# Tuning a minibinder against CDON, swap by swap

The target is an Ig-like C2-type domain of human CDON (cell adhesion molecule-related/down-regulated by oncogenes).

Target sequence: PYFTSEPLSAVQKLGGPVVLHCSAQPVTTRISWLHNGKTLDGNLEHVKIHQGTLTILSLNSSLLGYYQCLANNSIGAIVSGPATVS

Starting binder, 71 residues: SELRRRFVRKFEILARRSAAGESADAVIEELRRFARRRHVIFTPAGLDEFRRLAAAGDPDSGRRLLEEFFS

Predicted structure:
């Protein structure tokens, strides 16, 4: 797989929204996210992951830090450069 | 691509070390670390397949798997 778009760093006030984008080829590639090196659970309150887009509905201090996108298939994944949310 | 060639060469070296008696688990752990430094994370199933191919003395199948991944 390869990235067609990698996430960009963002600055936001606590309580504000953050949107990070990621896309990859081929279209069968699954997108997932790391937060500070750990798998980010898409079922967290205030966090949504949809079609490669990570949305933080309301930023809090636990969601600060660096984010990376993974482009996955059955063999493995490639990892994007980090995007900082501060 | 240069990254693909580096992975193929690395797997060939590791497969020869496995054939020479080094444990398959040790060589595959080295492959995992090599990949991580280059922003690649193999799945447990992918690592198991590379381990099986190195232990079986089938570096050509390992090379083809890597070529597919990087294509």
């Amino acid at each position: 797989p390869y990235f067609t778009s990698e996430p960009l760093s963002a600055v936001q006030k606590l309580g504000g929204p953050v949107v990070l984008h990621c896309s990859a080829q081929p279209v069968t590639t699954r997108i997932s996210w790391l937060h500070n090196g750990k798998t980010l659970d898409g079922n967290l309150e205030h966090v949504k992951i949809h079609q490669g887009t990570l949305t933080i509905l309301s930023l809090n201090s636990s969601l600060l830090g660096y984010y990376q996108c993974l482009a996955n298939n059955s063999i493995g994944a490639i990892v994007s450069g980090p995007a900082t949310v501060s | 691509s240069e990254l693909r060639r580096r992975f193929v060469r690395k797997f060939e070296i590791l497969a020869r070390r496995s054939a020479a008696g080094e444990s398959a688990d040790a060589v595959i752990e080295e492959l995992r670390r090599f990949a991580r430094r280059r922003h690649v994370i193999f799945t447990p199933a992918g690592l198991d397949e590379f381990r099986r191919l190195a232990a079986a003395g089938d570096p050509d199948s390992g090379r083809r798997l890597l070529e597919e991944f990087f294509s």

The site centers on target residues N73 to V79, where a loop carrying S74 and I75 leads into a strand. Binder residues H39 and I41 pair with that strand through backbone hydrogen bonds, while the binder's F42, T43, L65 and F69 gather around target I75.

All structures and binding effects here are computed, not measured. Each design makes one swap in the parent sequence, meaning the best binder so far.

## 1. F to N at position 69

F69, in the binder's fourth helix, rests against target P1, N73 and I75 through I78. With this swap, predicted binding suffers badly. No reliable pose emerges, probably because a small, polar asparagine cannot cover the same surface.

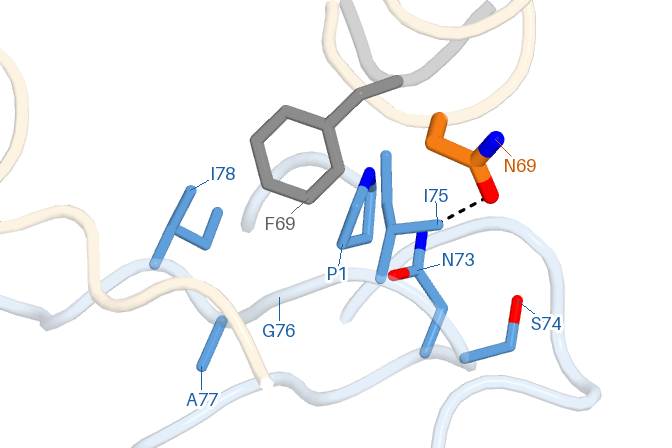
F to N at position 69, with the old side chain gray, the new one orange, and target P1 and N73 through I78 blue. Throughout, dashed lines are the polar contacts of just the one model drawn; the text counts only contacts that most of the models share.

## 2. I to F at position 41

I41, on the binder's strand, bonds to the backbone of target A77 and leans on V79. Predicted binding after the swap is far weaker. The placement becomes uncertain; a beta-branched side chain may suit this strand better than a ring.

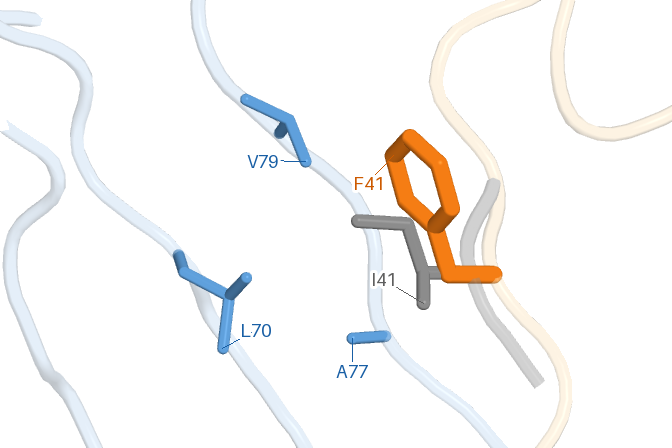
I to F at position 41, with target L70, A77 and V79.

## 3. D to E at position 60

Binder D60, in the fourth helix, makes no lasting target contact. Introducing glutamate keeps predicted affinity about the same. It also stays clear of the target and preserves the charge, which likely explains the tolerance.

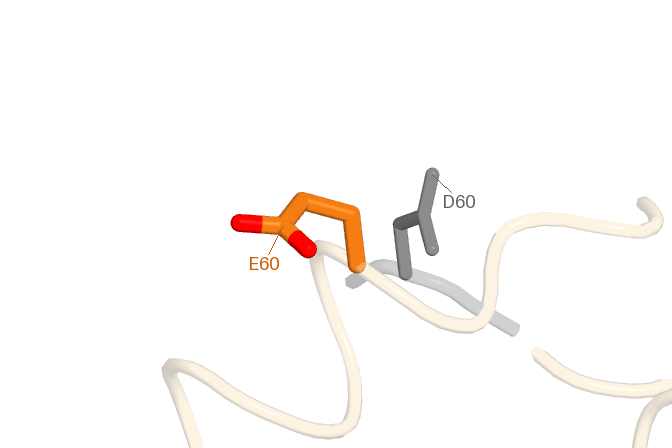
D to E at position 60, with no target residue close enough to draw.

## 4. G to L at position 46

G46, in the binder's third helix, grazes target I75. Carrying leucine, the binder forms a much weaker modelled interaction than the parent sequence. It finds no convincing position, suggesting too little room for a bulky side chain.

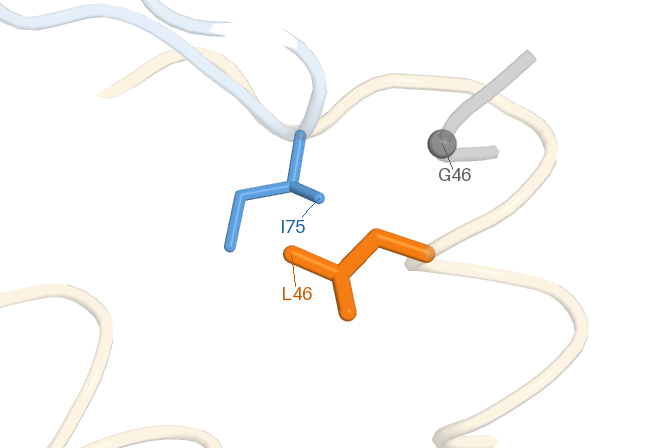
G to L at position 46, beside target I75.

## 5. L to Q at position 65

Binder L65 presses on target I75 from the fourth helix. With glutamine, the binder is expected to attach less firmly. The new contacts are unclear, but a polar amide is plausibly a poor partner for greasy isoleucine.

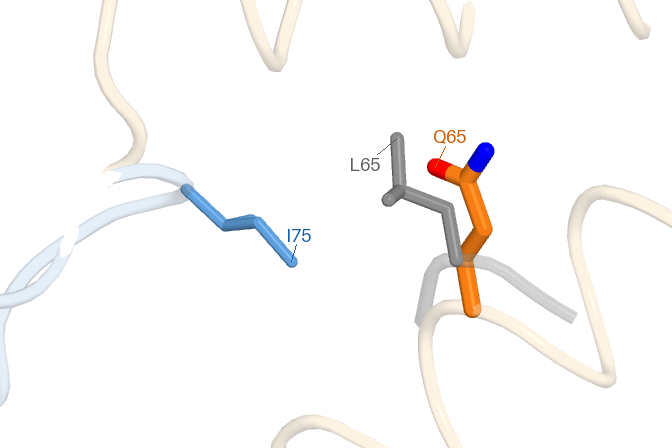
L to Q at position 65, beside target I75.

## 6. F to W at position 69

Binder F69 spans the target patch formed by P1, N73 and I75 through I78. Relative to the parent sequence, tryptophan greatly weakens the predicted association. No dependable arrangement appears, so the larger ring may not fit, aromatic though it is.

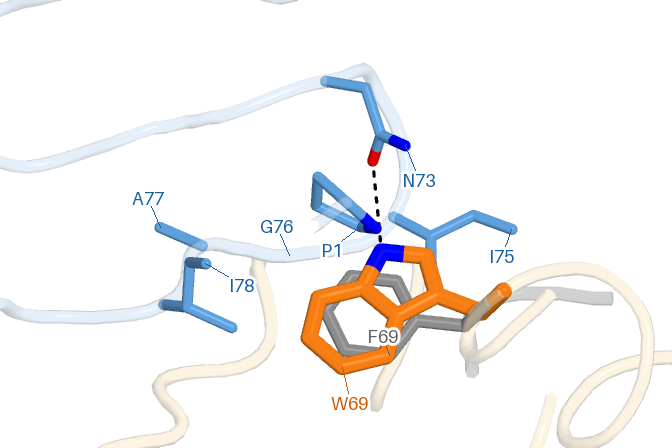
F to W at position 69, with target P1, N73 and I75 through I78.

## 7. V to W at position 40

V40, on the binder's strand, lightly brushes target A77 and I78. With this swap, modelled binding suffers severely. The complex is poorly defined, perhaps because tryptophan crowds the paired strands.

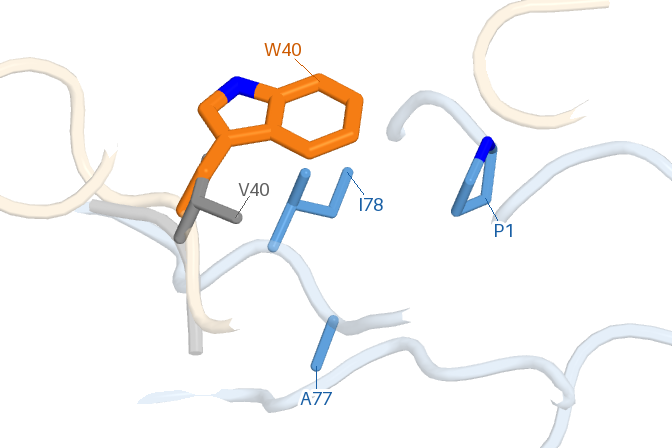
V to W at position 40, with target P1, A77 and I78.

## 8. F to Y at position 42

F42 reaches from the binder's strand to target I75. Computed binding after the swap is much weaker, with no trustworthy pose. Tyrosine adds only a hydroxyl, which may land in a tight spot without a hydrogen-bond partner.

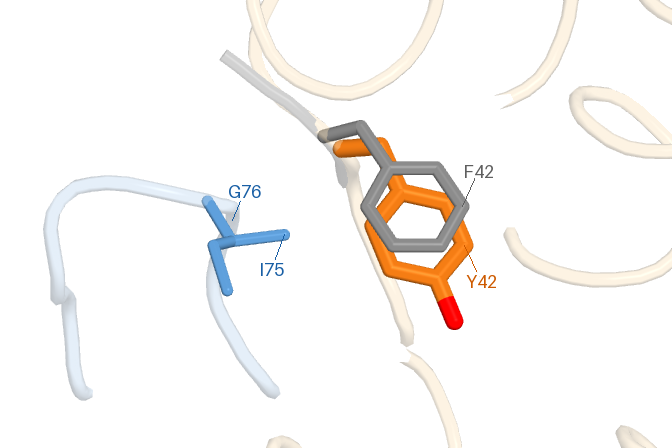
F to Y at position 42, with target I75 and G76.

## 9. F to I at position 69

The ring of binder F69 lies across target I75, G76 and their neighbors. Introducing isoleucine sharply lowers predicted affinity and leaves the docking unresolved. Taken with asparagine and tryptophan, this suggests that phenylalanine's size and flat shape matter beyond its hydrophobicity.

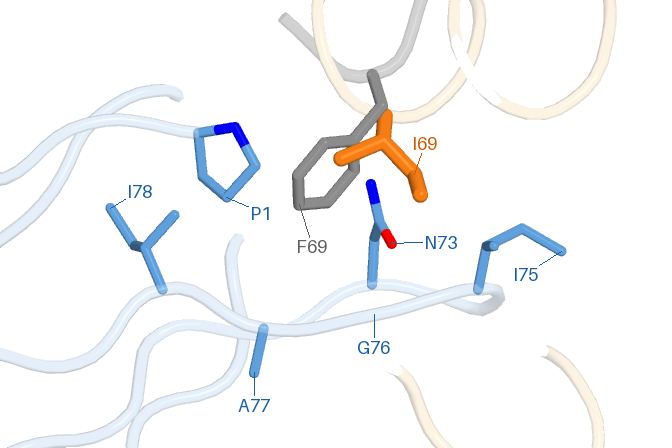
F to I at position 69, with target P1, N73 and I75 through I78.

## 10. R to F at position 36

R36, in the binder's second helix, just reaches target V79. Carrying phenylalanine, the binder forms a predicted interaction that roughly matches the parent sequence's. The ring finds no consistent contact, so this position seems peripheral.

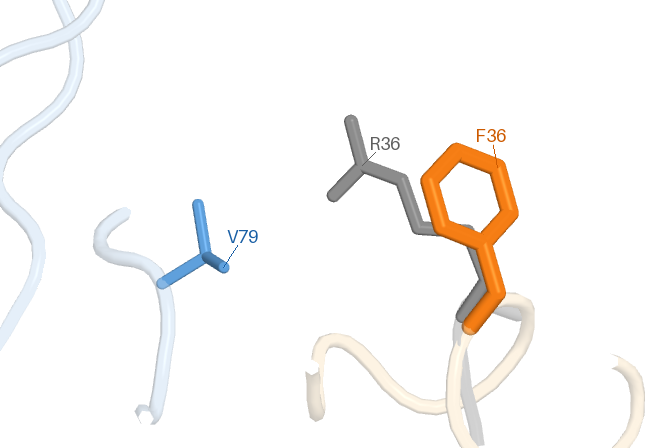
R to F at position 36, near target V79.

## 11. T to S at position 43

T43, in a binder loop, hydrogen-bonds to the backbone of target S74 and I75 and also nestles against I75. With serine, the binder is expected to attach more firmly, and this becomes the parent sequence. The hydrogen bonds remain while the packing goes, so threonine's extra methyl may have crowded the loop.

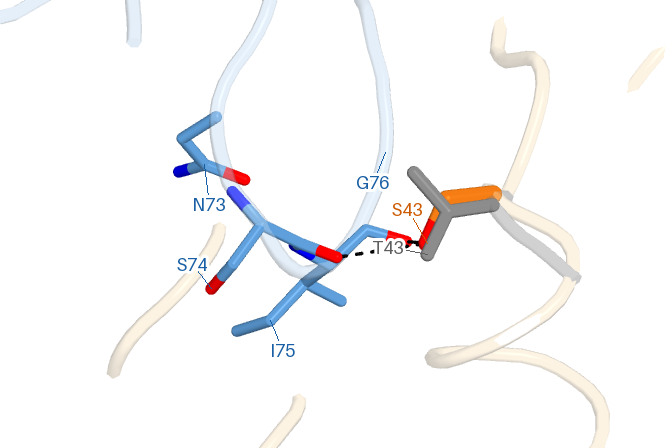
T to S at position 43, with target N73 through G76.

## 12. I to W at position 41

Binder I41 pairs with target A77 and touches V79. Relative to the parent sequence, tryptophan weakens the modelled association. It keeps both contacts and adds target L34 and L70, so the contacts alone do not explain the loss.

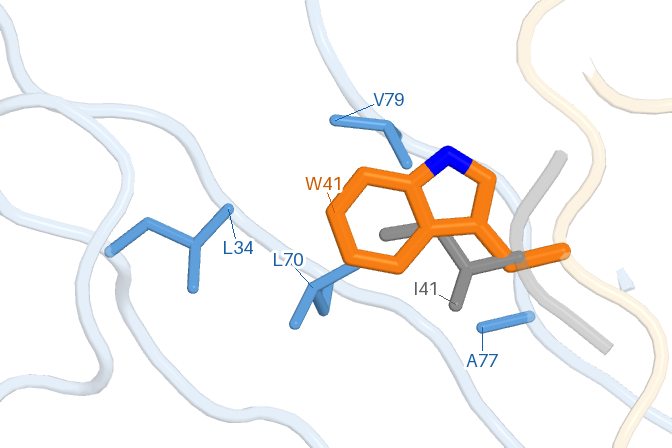
I to W at position 41, with target L34, L70, A77 and V79.

## 13. S to G at position 61

Binder S61, in the fourth helix, has no stable contact with the target. With this swap, predicted binding improves, and glycine joins the parent sequence. G61 makes no steady contact either, but binder E68 now rests on target I75, and F69 gains a backbone hydrogen bond to target N73. Glycine may let the helix settle closer.

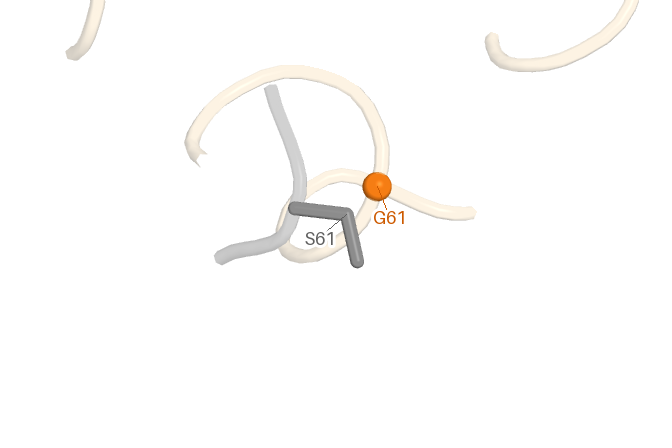
S to G at position 61, with no target residue close enough to draw.

## 14. R to V at position 36

Binder R36 skims target V79. Predicted binding after the swap is about the same, and the parent sequence stays. Valine makes no lasting contact, and the bond from binder F69 to target N73 disappears, hinting that this bond contributes little.

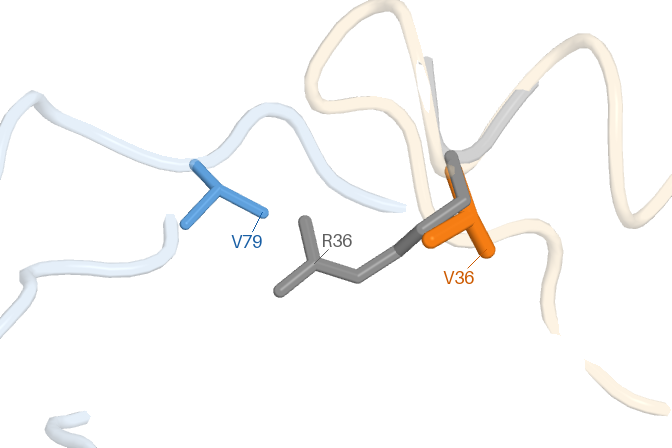
R to V at position 36, near target V79.

## 15. G to F at position 46

Binder G46 now sits just within reach of target S74 and I75. Introducing phenylalanine lowers computed affinity steeply. As with leucine, no credible pose results, and crowding is the likely cause.

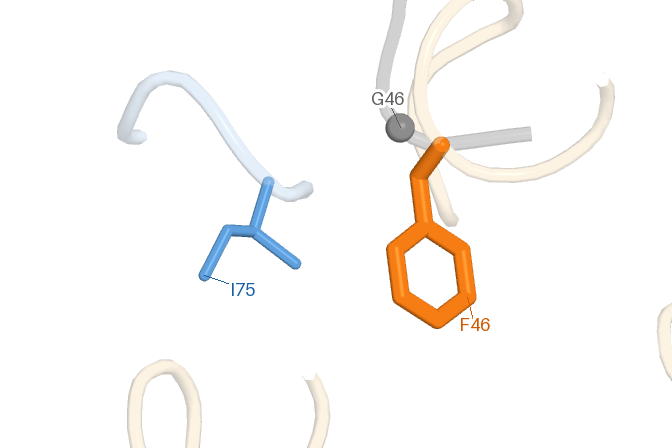
G to F at position 46, beside target I75.

## 16. I to W at position 41

With G61 in the binder, I41 still meets target A77 and V79. Carrying tryptophan, the binder forms a weaker predicted interaction than the parent sequence. W41 again adds target L34 and L70, and binder H39 packs against target V79, but binder F69 loses its bond to target N73. As with phenylalanine, a large ring may strain the strand's fit.

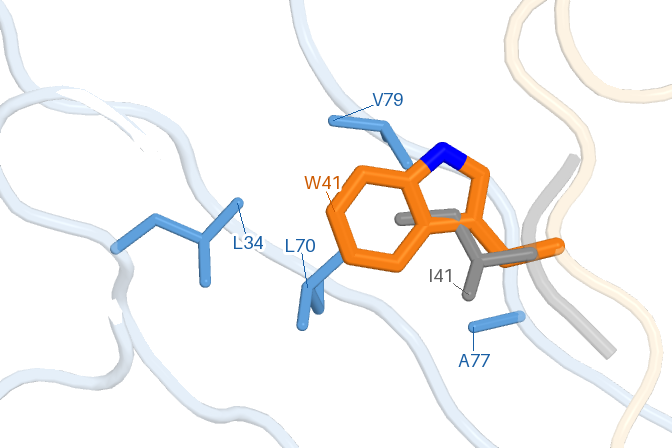
I to W at position 41, with target L34, L70, A77 and V79.

## 17. F to L at position 7

F7, in the binder's first helix, has no persistent target contact. With leucine, the binder is expected to attach more firmly, and the swap is kept. L7 also stays off the target, so contacts do not explain the gain; better internal packing is one possibility.

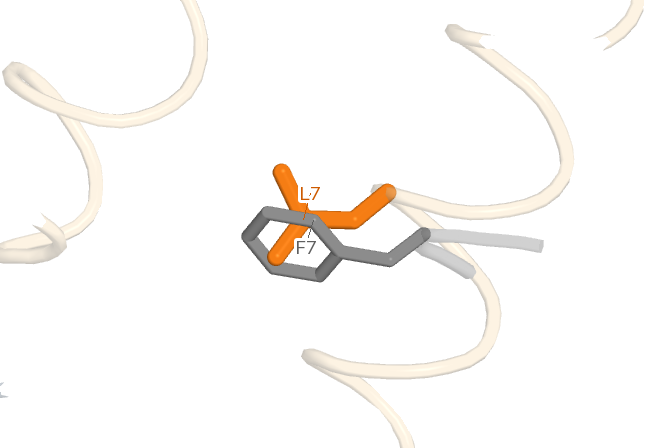
F to L at position 7, with no target residue close enough to draw.

## 18. F to H at position 50

F50, in the binder's third helix, makes glancing contact with target I75. Relative to the parent sequence, histidine weakens the predicted association. It has no steady target contact, and its polar ring may support the surrounding binder residues less well.

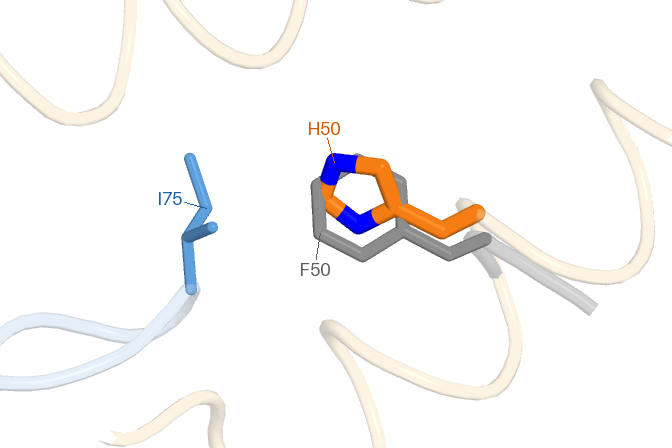
F to H at position 50, near target I75.

## What this target wants

The best binder is design 17, which combines T to S at position 43, S to G at position 61 and F to L at position 7. It is predicted to bind far better than the start, with a confidently modelled interface.

Final sequence: SELRRRLVRKFEILARRSAAGESADAVIEELRRFARRRHVIFSPAGLDEFRRLAAAGDPDGGRRLLEEFFS

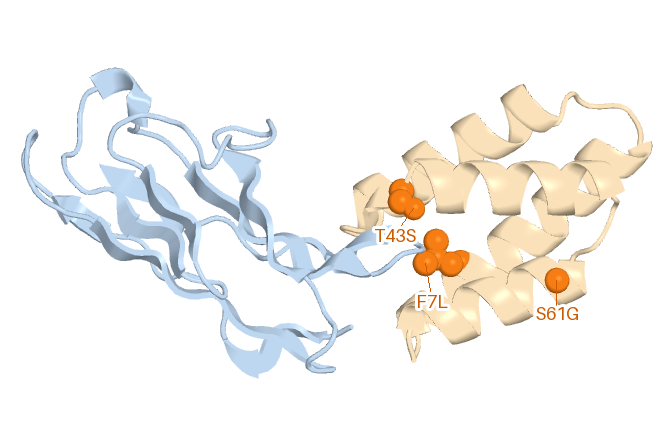
The final complex, with the target pale blue, the binder pale orange and side chains that differ from the start as orange spheres.

The predictions favor a binder that pairs with the target's strand and surrounds target I75. Binder H39 and I41 supply backbone bonds to target V79 and A77, with isoleucine preferred over large rings at 41. A small serine at binder position 43 holds the backbone of the target's loop. The hydrophobic contact does best with phenylalanine at binder positions 42 and 69 and leucine at 65, with E68 alongside.

Behind that surface, the predictions favor binder L7, F50 and G61, while positions 36 and 60 tolerate the swaps tried. They argue against bulk at 40, 41 and 46, added polarity at 42, 50 and 65, and a change of shape at 69.